# Shaping a nanobody against a bacterial monooxygenase

The site on this bacterial antibiotic biosynthesis monooxygenase poses a problem of mixed chemistry. Its largely helical surface sets leucines, isoleucines and prolines beside acidic and basic side chains, so a binder has to cover nonpolar patches without stranding charges away from water. All structures and binding effects described here were computed, not measured.

Target sequence: MLKRIWRGWTTPANADAYEELLRSTIFPGIKDRAIPGFVAIELLRRPLDTEVEFVTMMTFTDDNAVINFAGPSKEAVVPPAARKLLSRYETHAAQYELRIG

Starting nanobody: QVQLQESGGGLVQAGGSLRLSCTTSGFTFSHYIMSWFRQAPGEEREFVGAITGSIGITDYADSVEGRFTISRDNAKNTFYLQMNSLKTEDTAVYYCARDLFGFGREDTPKYYDVWGQGTQVTVSS

Co-folded model of the target and the binder:
């Protein structure tokens, strides 16, 4: 099992709209694709002093499953609608092997 | 079967208006980001704008902002491109496309998995 982790930050004013975009459009669309080896997608949210931090955490069966989702480069791609709401975001997603879970 | 079908293209005078429709079928429309692209002869496809399926957030290319408006009717599985103040440089084949969520780069065709057949828009001077 692999975890793919990606972070983005919004202003407090954009936080609810960003979460709703992911809840109602982005995450359902990923699930609808029926990507081979995709297991789960989760969103974590943490308020900071001037920003709200979001962590997108995906679970895949193996490295080929990540490639099925993101292509060979495993690029972290941000849709235009999400870019309008994000103040900043990571240019790369981090990939971890799940050891204990 | 997933399908996208554009309609409403035609010939229009510069300064005029035209409304394109993209009718969709075979998928849950509200789960996707939907986009308009255009392609002039001899050029690469150009992003025009996008709309989120459920909450209606829009984004536009700088070249059309203020003149073009994207809207949707979720009950009809249709989204629209209202084009106002048309210029001769807006002449192109217009396509609607479905974003693969999480891969969407504005100008990269591989991040859009379903495309319509295109509708010609010609703006005369």
């Amino acid at each position: 099992m692999l975890k793919r982790i990606w972070r983005g930050w919004t202003t407090p004013a954009n936080a609810d709209a960003y979460e709703e975009l992911l809840r109602s459009t982005i995450f359902p669309g990923i699930k609808d694709r029926a990507i081979p080896g995709f297991v789960a997608i989760e969103l974590l949210r943490r308020p900071l002093d001037t920003e709200v931090e979001f962590v997108t955490m995906m679970t895949f069966t193996d490295d080929n499953a990540v490639i099925n989702f993101a292509g060979p480069s495993k690029e972290a791609v941000v849709p235009p609608a999400a870019r309008k709401l994000l103040s900043r975001y990571e240019t790369h997603a981090a990939q971890y092997e799940l050891r204990i879970g | 079967q997933v399908q996208l079908q554009e309609s409403g293209g035609g010939l229009v005078q510069a300064g005029g208006s035209l409304r394109l429709s993209c009718t969709t079928s075979g998928f849950t429309f509200s789960h996707y980001i939907m986009s308009w692209f255009r392609q002039a002869p001899g050029e690469e496809r150009e992003f025009v704008g996008a709309i989120t399926g459920s909450i209606g957030i829009t984004d536009y290319a700088d070249s059309v902002e203020g003149r073009f408006t994207i809207s949707r009717d979720n009950a009809k599985n249709t989204f629209y491109l209202q084009m106002n103040s048309l210029k001769t440089e807006d002449t192109a084949v217009y396509y609607c496309a479905r974003d693969l969520f999480g891969f969407g780069r504005e100008d990269t065709p591989k991040y859009y998995d379903v495309w319509g057949q295109g509708t010609q828009v010609t703006v005369s001077s």

Residues are numbered sequentially along each chain, without an antibody scheme. Every change was made in the nanobody, and each variant was compared with the best design so far.

## 1. G104K

Gly104 in CDR3 only grazed target Val77 and Pro80. With lysine there, computed binding stayed level. Lys104 formed a salt bridge with target Glu75 and lay against Val77, but an exposed ion pair may scarcely repay the cost of shedding water.

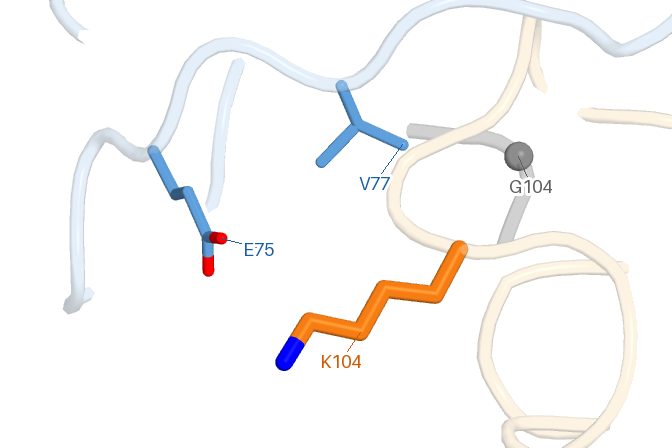
G104K near target Glu75 and Val77, with the old binder overlaid on the new pose (old side chain gray, new orange, target blue). The close-ups each come from a single predicted structure, whose polar contacts are dashed; only those that persist from model to model count as bonds in the text.

## 2. H31N

His31 in CDR1 rested on target Pro28 and hydrogen-bonded to Asp32. Predicted affinity decreased with asparagine. The variant could not be placed reliably, leaving the structural cause uncertain.

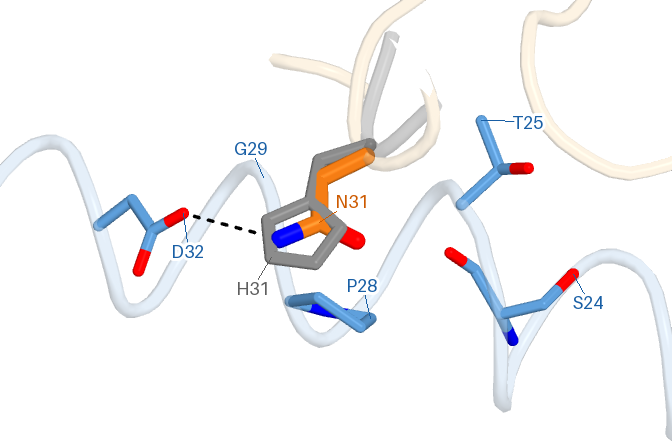
H31N with target Pro28, Asp32 and their neighbours.

## 3. I55M

Ile55 in CDR2 lay against target Glu20 and Leu21. Methionine left predicted affinity about the same. It kept those contacts and reached target Ala17, while binder Ile57 lost target Leu85, perhaps an even trade.

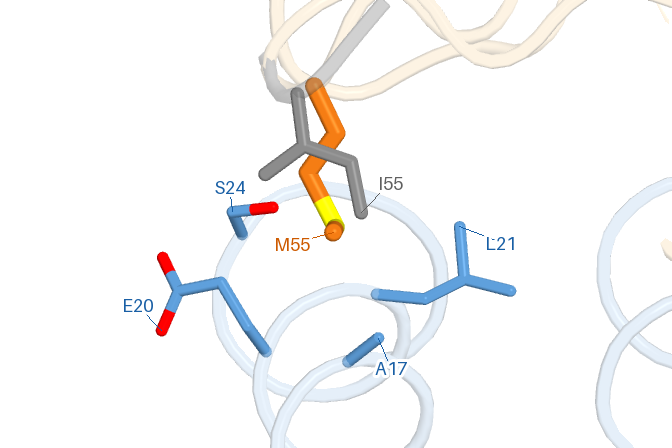
I55M with target Ala17, Glu20, Leu21 and Ser24.

## 4. R105Y

Arg105 in CDR3 skimmed target Glu75 and Val77. The tyrosine variant was about as likely to bind, by the model. Its ring met target Pro80, and binder Phe101 gained target Phe69, but the added contact apparently counted for little.

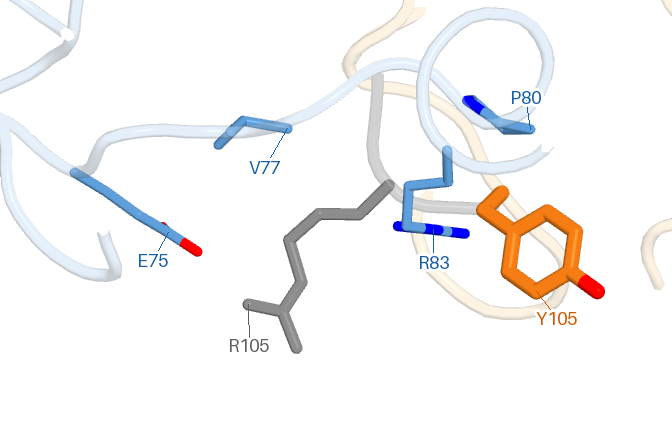
R105Y with target Glu75, Val77, Pro80 and Arg83.

## 5. Y32L

Tyr32 in CDR1 made only glancing contact with target Thr25, Gly29 and Asp32. Computed binding went down with leucine. No trustworthy pose emerged to explain why, and the starting nanobody remained the best design so far.

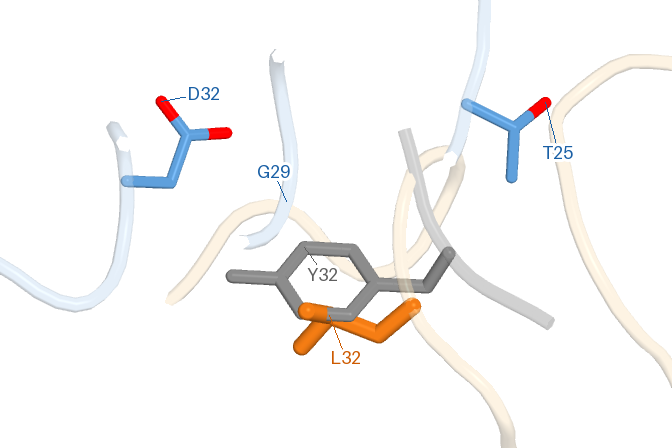
Y32L with target Thr25, Gly29 and Asp32.

## 6. Y32R + G102T + P109G

Tyr32 brushed target Thr25, Gly29 and Asp32; in CDR3, Gly102 grazed target Pro79, and Pro109 had no lasting contact. Predicted affinity increased, and these changes were carried forward. Arg32 just reached target Thr25, Thr102 lightly touched target Arg33 and Phe69, and Gly109 stayed clear. Binder Ser54 lost its backbone hydrogen bond to target Thr25. These contacts do not explain the gain, and no single change can be credited.

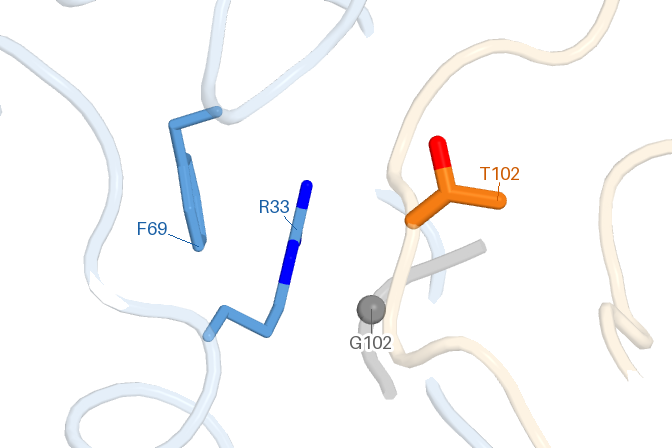
G102T near target Arg33 and Phe69, with the old binder overlaid on the new pose.

## 7. L100P

Leu100 in CDR3 now made only faint contact with target Arg33. Computed binding went up with proline, giving a new best design so far. The Pro100 backbone hydrogen-bonded to that arginine. Because proline restricts backbone rotation, it may have held the loop in a suitable shape.

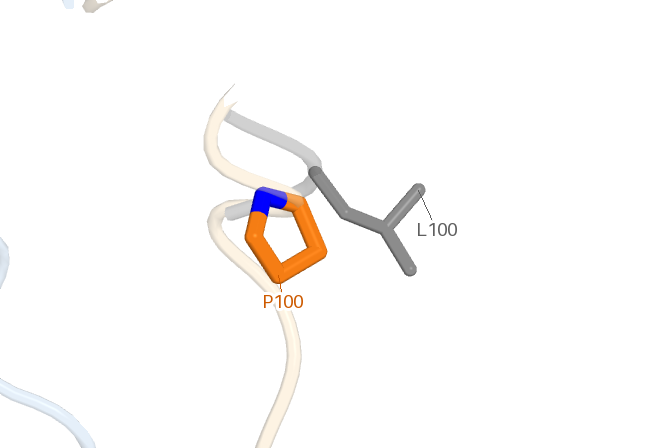
L100P, with no target residue close enough to be drawn.

## 8. F101L

Phe101 in CDR3 spread across target Thr25, Ile26, Gly29, Ile30 and Pro79. The leucine variant was more likely to bind, by the model, and was kept. Leu101 settled on just target Gly29 and Ile30, while binder Ile57 gained contact with target Leu85. A smaller hydrophobe may have fitted this helix better, letting the nanobody seat more comfortably.

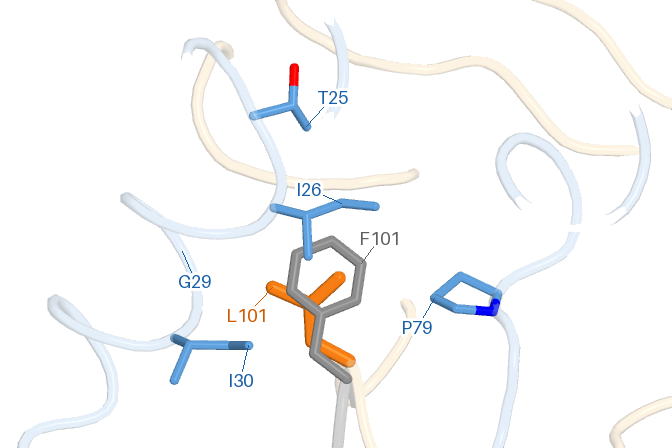
F101L with target Thr25, Ile26, Gly29, Ile30 and Pro79.

## 9. P100E + T102M + G104F

In the best design so far, Pro100 only grazed target Arg33, and Gly104 target Val77. Thr102 hydrogen-bonded to target Arg33 and the backbone of Phe69, which it also leaned on. Together the changes decreased predicted affinity. Met102 touched the same residues without hydrogen bonds, while Glu100 and Phe104 made only marginal contacts. Losing the threonine hydroxyl or the proline's rigidity could be responsible, but the effects cannot be separated.

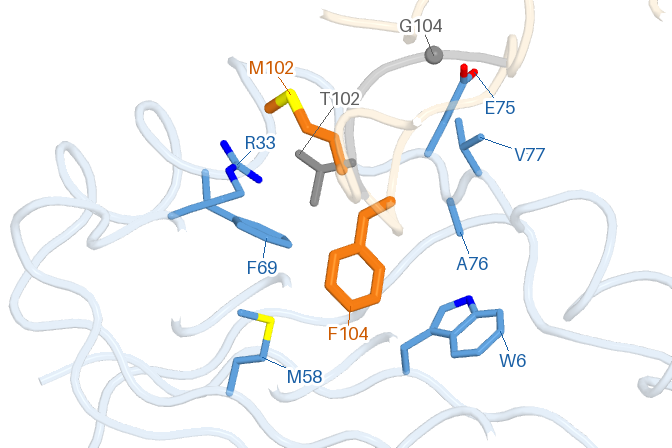
T102M + G104F with target residues including Arg33, Phe69 and Val77.

## 10. I57D

Ile57 in CDR2 nestled against target Ala81 and Leu85. With aspartate, computed binding went down sharply. Asp57 held no stable contact, probably because a carboxylate is better off in water than against this nonpolar patch.

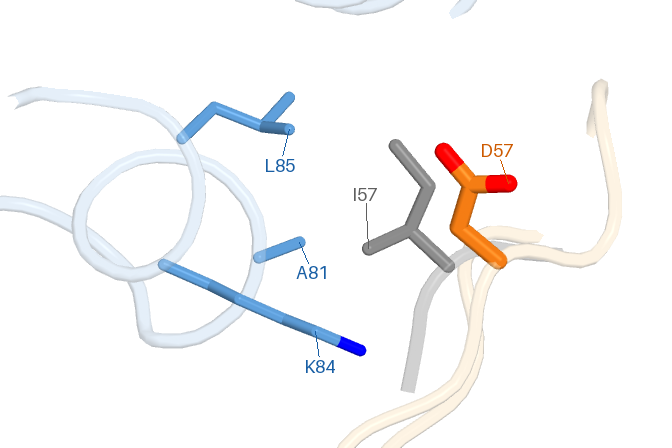
I57D with target Ala81, Lys84 and Leu85.

## 11. H31N

This change recurred in the updated background, where His31 still touched target Pro28 and hydrogen-bonded to Asp32. Predicted affinity decreased. Asn31 preserved those interactions, but binder Ser54, Ile57 and Thr102 lost contacts with target Thr25, Leu85 and Arg33, respectively. The larger histidine may help position the rest of the interface.

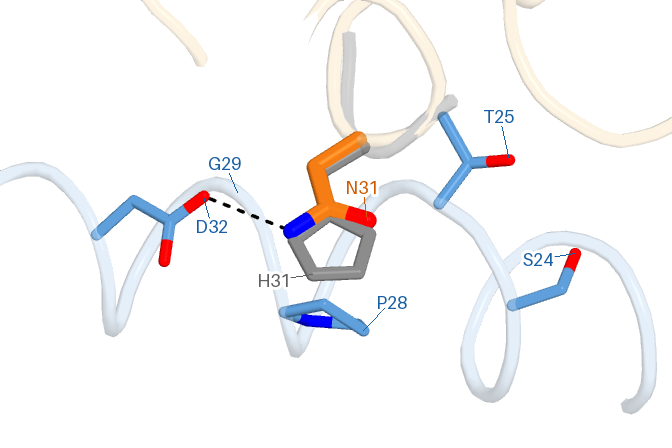
H31N with target Ser24, Thr25, Pro28, Gly29 and Asp32.

## 12. D59F

Asp59 in CDR2 sat against target Pro80 and formed a salt bridge with Arg83. Phenylalanine made the nanobody much less likely to bind, by the model. The ring touched target Pro80 and Lys84, but the ion pair was gone, and binder Ala50 and Ile57 lost target Pro80 and Ala81, respectively. Lost charge and added bulk probably both contributed.

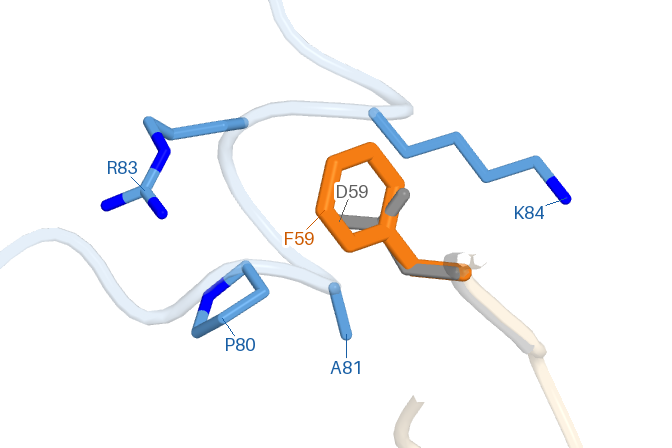
D59F with target Pro80, Ala81, Arg83 and Lys84.

## 13. I33N

Ile33 in CDR1 lay against target Ile26 and Pro79. Predicted affinity decreased greatly with asparagine. The resulting pose was too uncertain to interpret, though a polar amide would plausibly be a poor partner for that hydrocarbon surface.

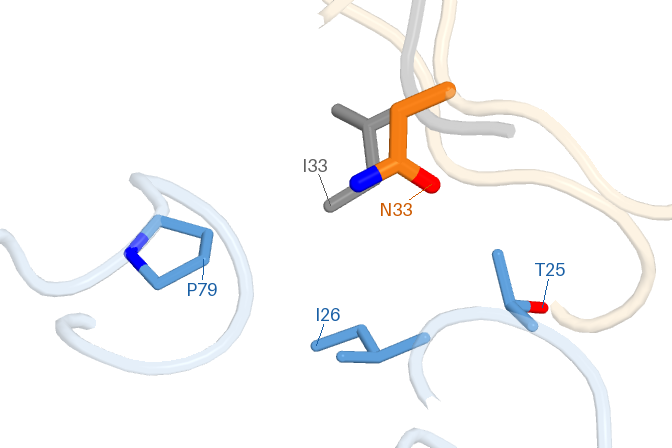
I33N with target Thr25, Ile26 and Pro79.

## 14. L101K

Leu101 covered target Gly29 and Ile30. Computed binding went down steeply with lysine. Lys101 gave up that packing and made a backbone hydrogen bond to target Arg33, while binder Thr102 lost its own bond there. A positive charge probably suits neither the nonpolar patch nor the nearby arginine.

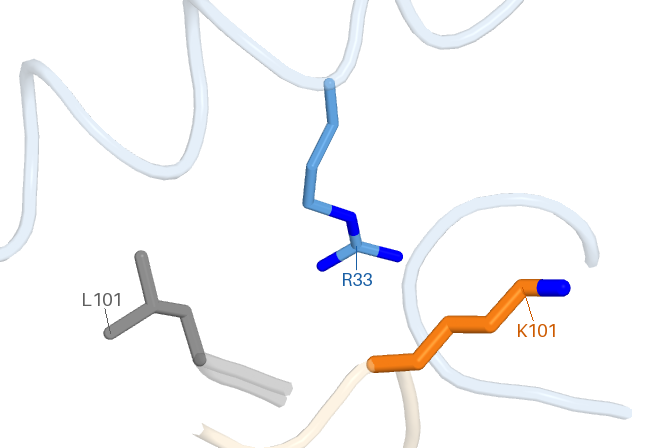
L101K near target Arg33, with the old binder overlaid on the new pose.

## 15. F103V

Phe103 in CDR3 ran along target Phe69, Ala70 and Gly71. With valine, predicted affinity was essentially unchanged, and the change was not kept. Val103 retained only target Ala70; binder Thr102 lost its hydrogen bonds, while the Leu101 backbone gained one to target Arg33. The aromatic ring seemed dispensable.

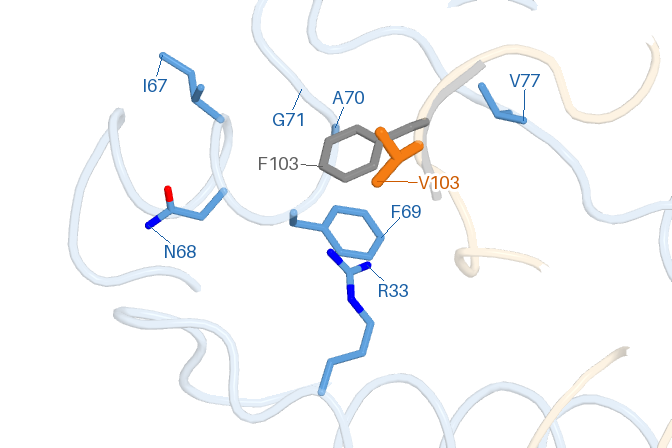
F103V with target residues including Phe69, Ala70 and Gly71.

## 16. T58Y

Thr58 in CDR2 hydrogen-bonded through its backbone to target Lys84. The tyrosine variant was far less likely to bind, by the model. Tyr58 scarcely reached that lysine, and binder Ser54 and Thr102 also lost hydrogen bonds, despite new packing elsewhere. The bulky ring may have shifted how the nanobody sat.

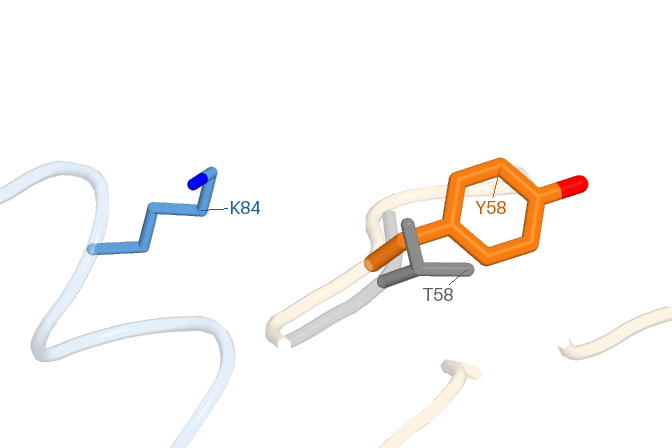
T58Y with target Lys84.

## 17. F103E

Phe103, lying along target Phe69, Ala70 and Gly71, was next replaced by glutamate. Computed binding held roughly steady, and phenylalanine stayed. Glu103 merely brushed target Phe69, Ala70 and Val77, and binder Thr102 lost its bond to target Arg33. Tolerance of both valine and glutamate suggests a forgiving position with access to water.

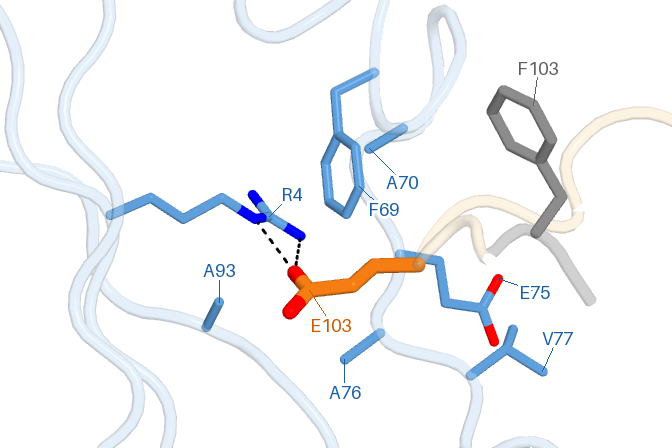
F103E near target Phe69, Ala70 and Val77, with the old binder overlaid on the new pose.

## 18. P100D

Pro100 was only in light contact with target Arg33. Aspartate decreased predicted affinity. Its backbone hydrogen-bonded to that arginine, but binder Thr102 lost its hydrogen bonds, and Phe103 moved from target Ala70 onto Ile26 and Pro79. This suggests that proline mattered more for loop shape than for direct bonding.

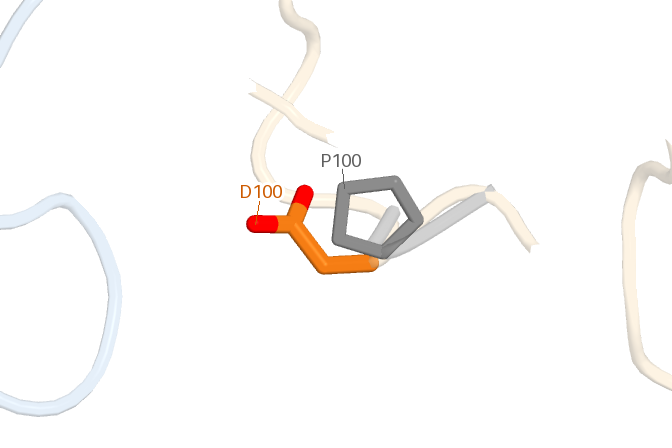
P100D, with no target residue near enough to appear.

## 19. T52I

Thr52 in CDR2 rested on target Leu21. Computed binding went down markedly with isoleucine. Ile52 kept that contact and added target Ala81, while binder Asp59 came away from target Pro80. Extra bulk or the missing hydroxyl may have disturbed CDR2, though the contacts hardly explain so large an effect.

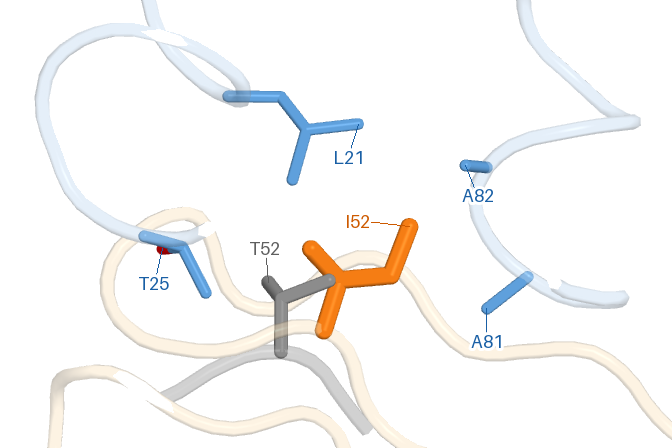
T52I with target Leu21, Thr25, Ala81 and Ala82.

## The final design and what the target wants

The best design overall was variant 8, carrying Y32R + L100P + F101L + G102T + P109G. Its predicted affinity was far above that of the start, and its interface was modelled with confidence.

Final sequence: QVQLQESGGGLVQAGGSLRLSCTTSGFTFSHRIMSWFRQAPGEEREFVGAITGSIGITDYADSVEGRFTISRDNAKNTFYLQMNSLKTEDTAVYYCARDPLTFGREDTGKYYDVWGQGTQVTVSS

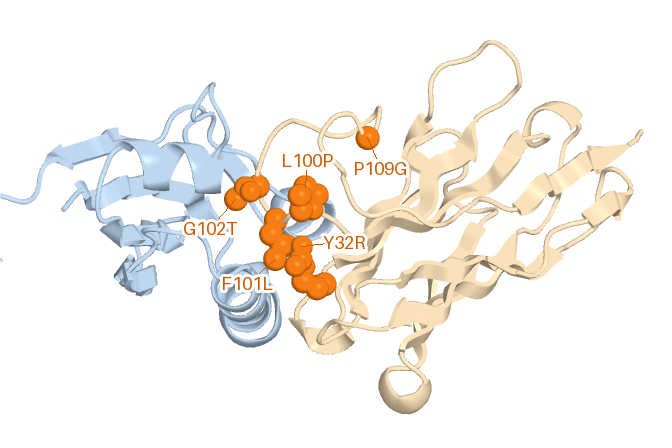
The final complex, with the target pale blue, the binder pale orange and the changed side chains as orange spheres.

The predictions favor aliphatic side chains on the nonpolar patches: binder Ile33 on target Ile26 and Pro79, binder Ile57 on target Ala81 and Leu85, and binder Leu101 on target Gly29 and Ile30. Around these they favor matched polar partners, with His31 facing target Asp32 and Asp59 facing target Arg83. Thr102 suited target Arg33 and the Phe69 backbone, although it was never changed alone. Proline was preferred at binder position 100, probably for its shape.

By the model, a binder should avoid polar or charged replacements at 33, 57 and 101, and the larger side chains tried at 52, 58 and 59. Positions 55, 103, 104 and 105 tolerated their single changes without gain, so extra contact alone was not enough to raise predicted affinity.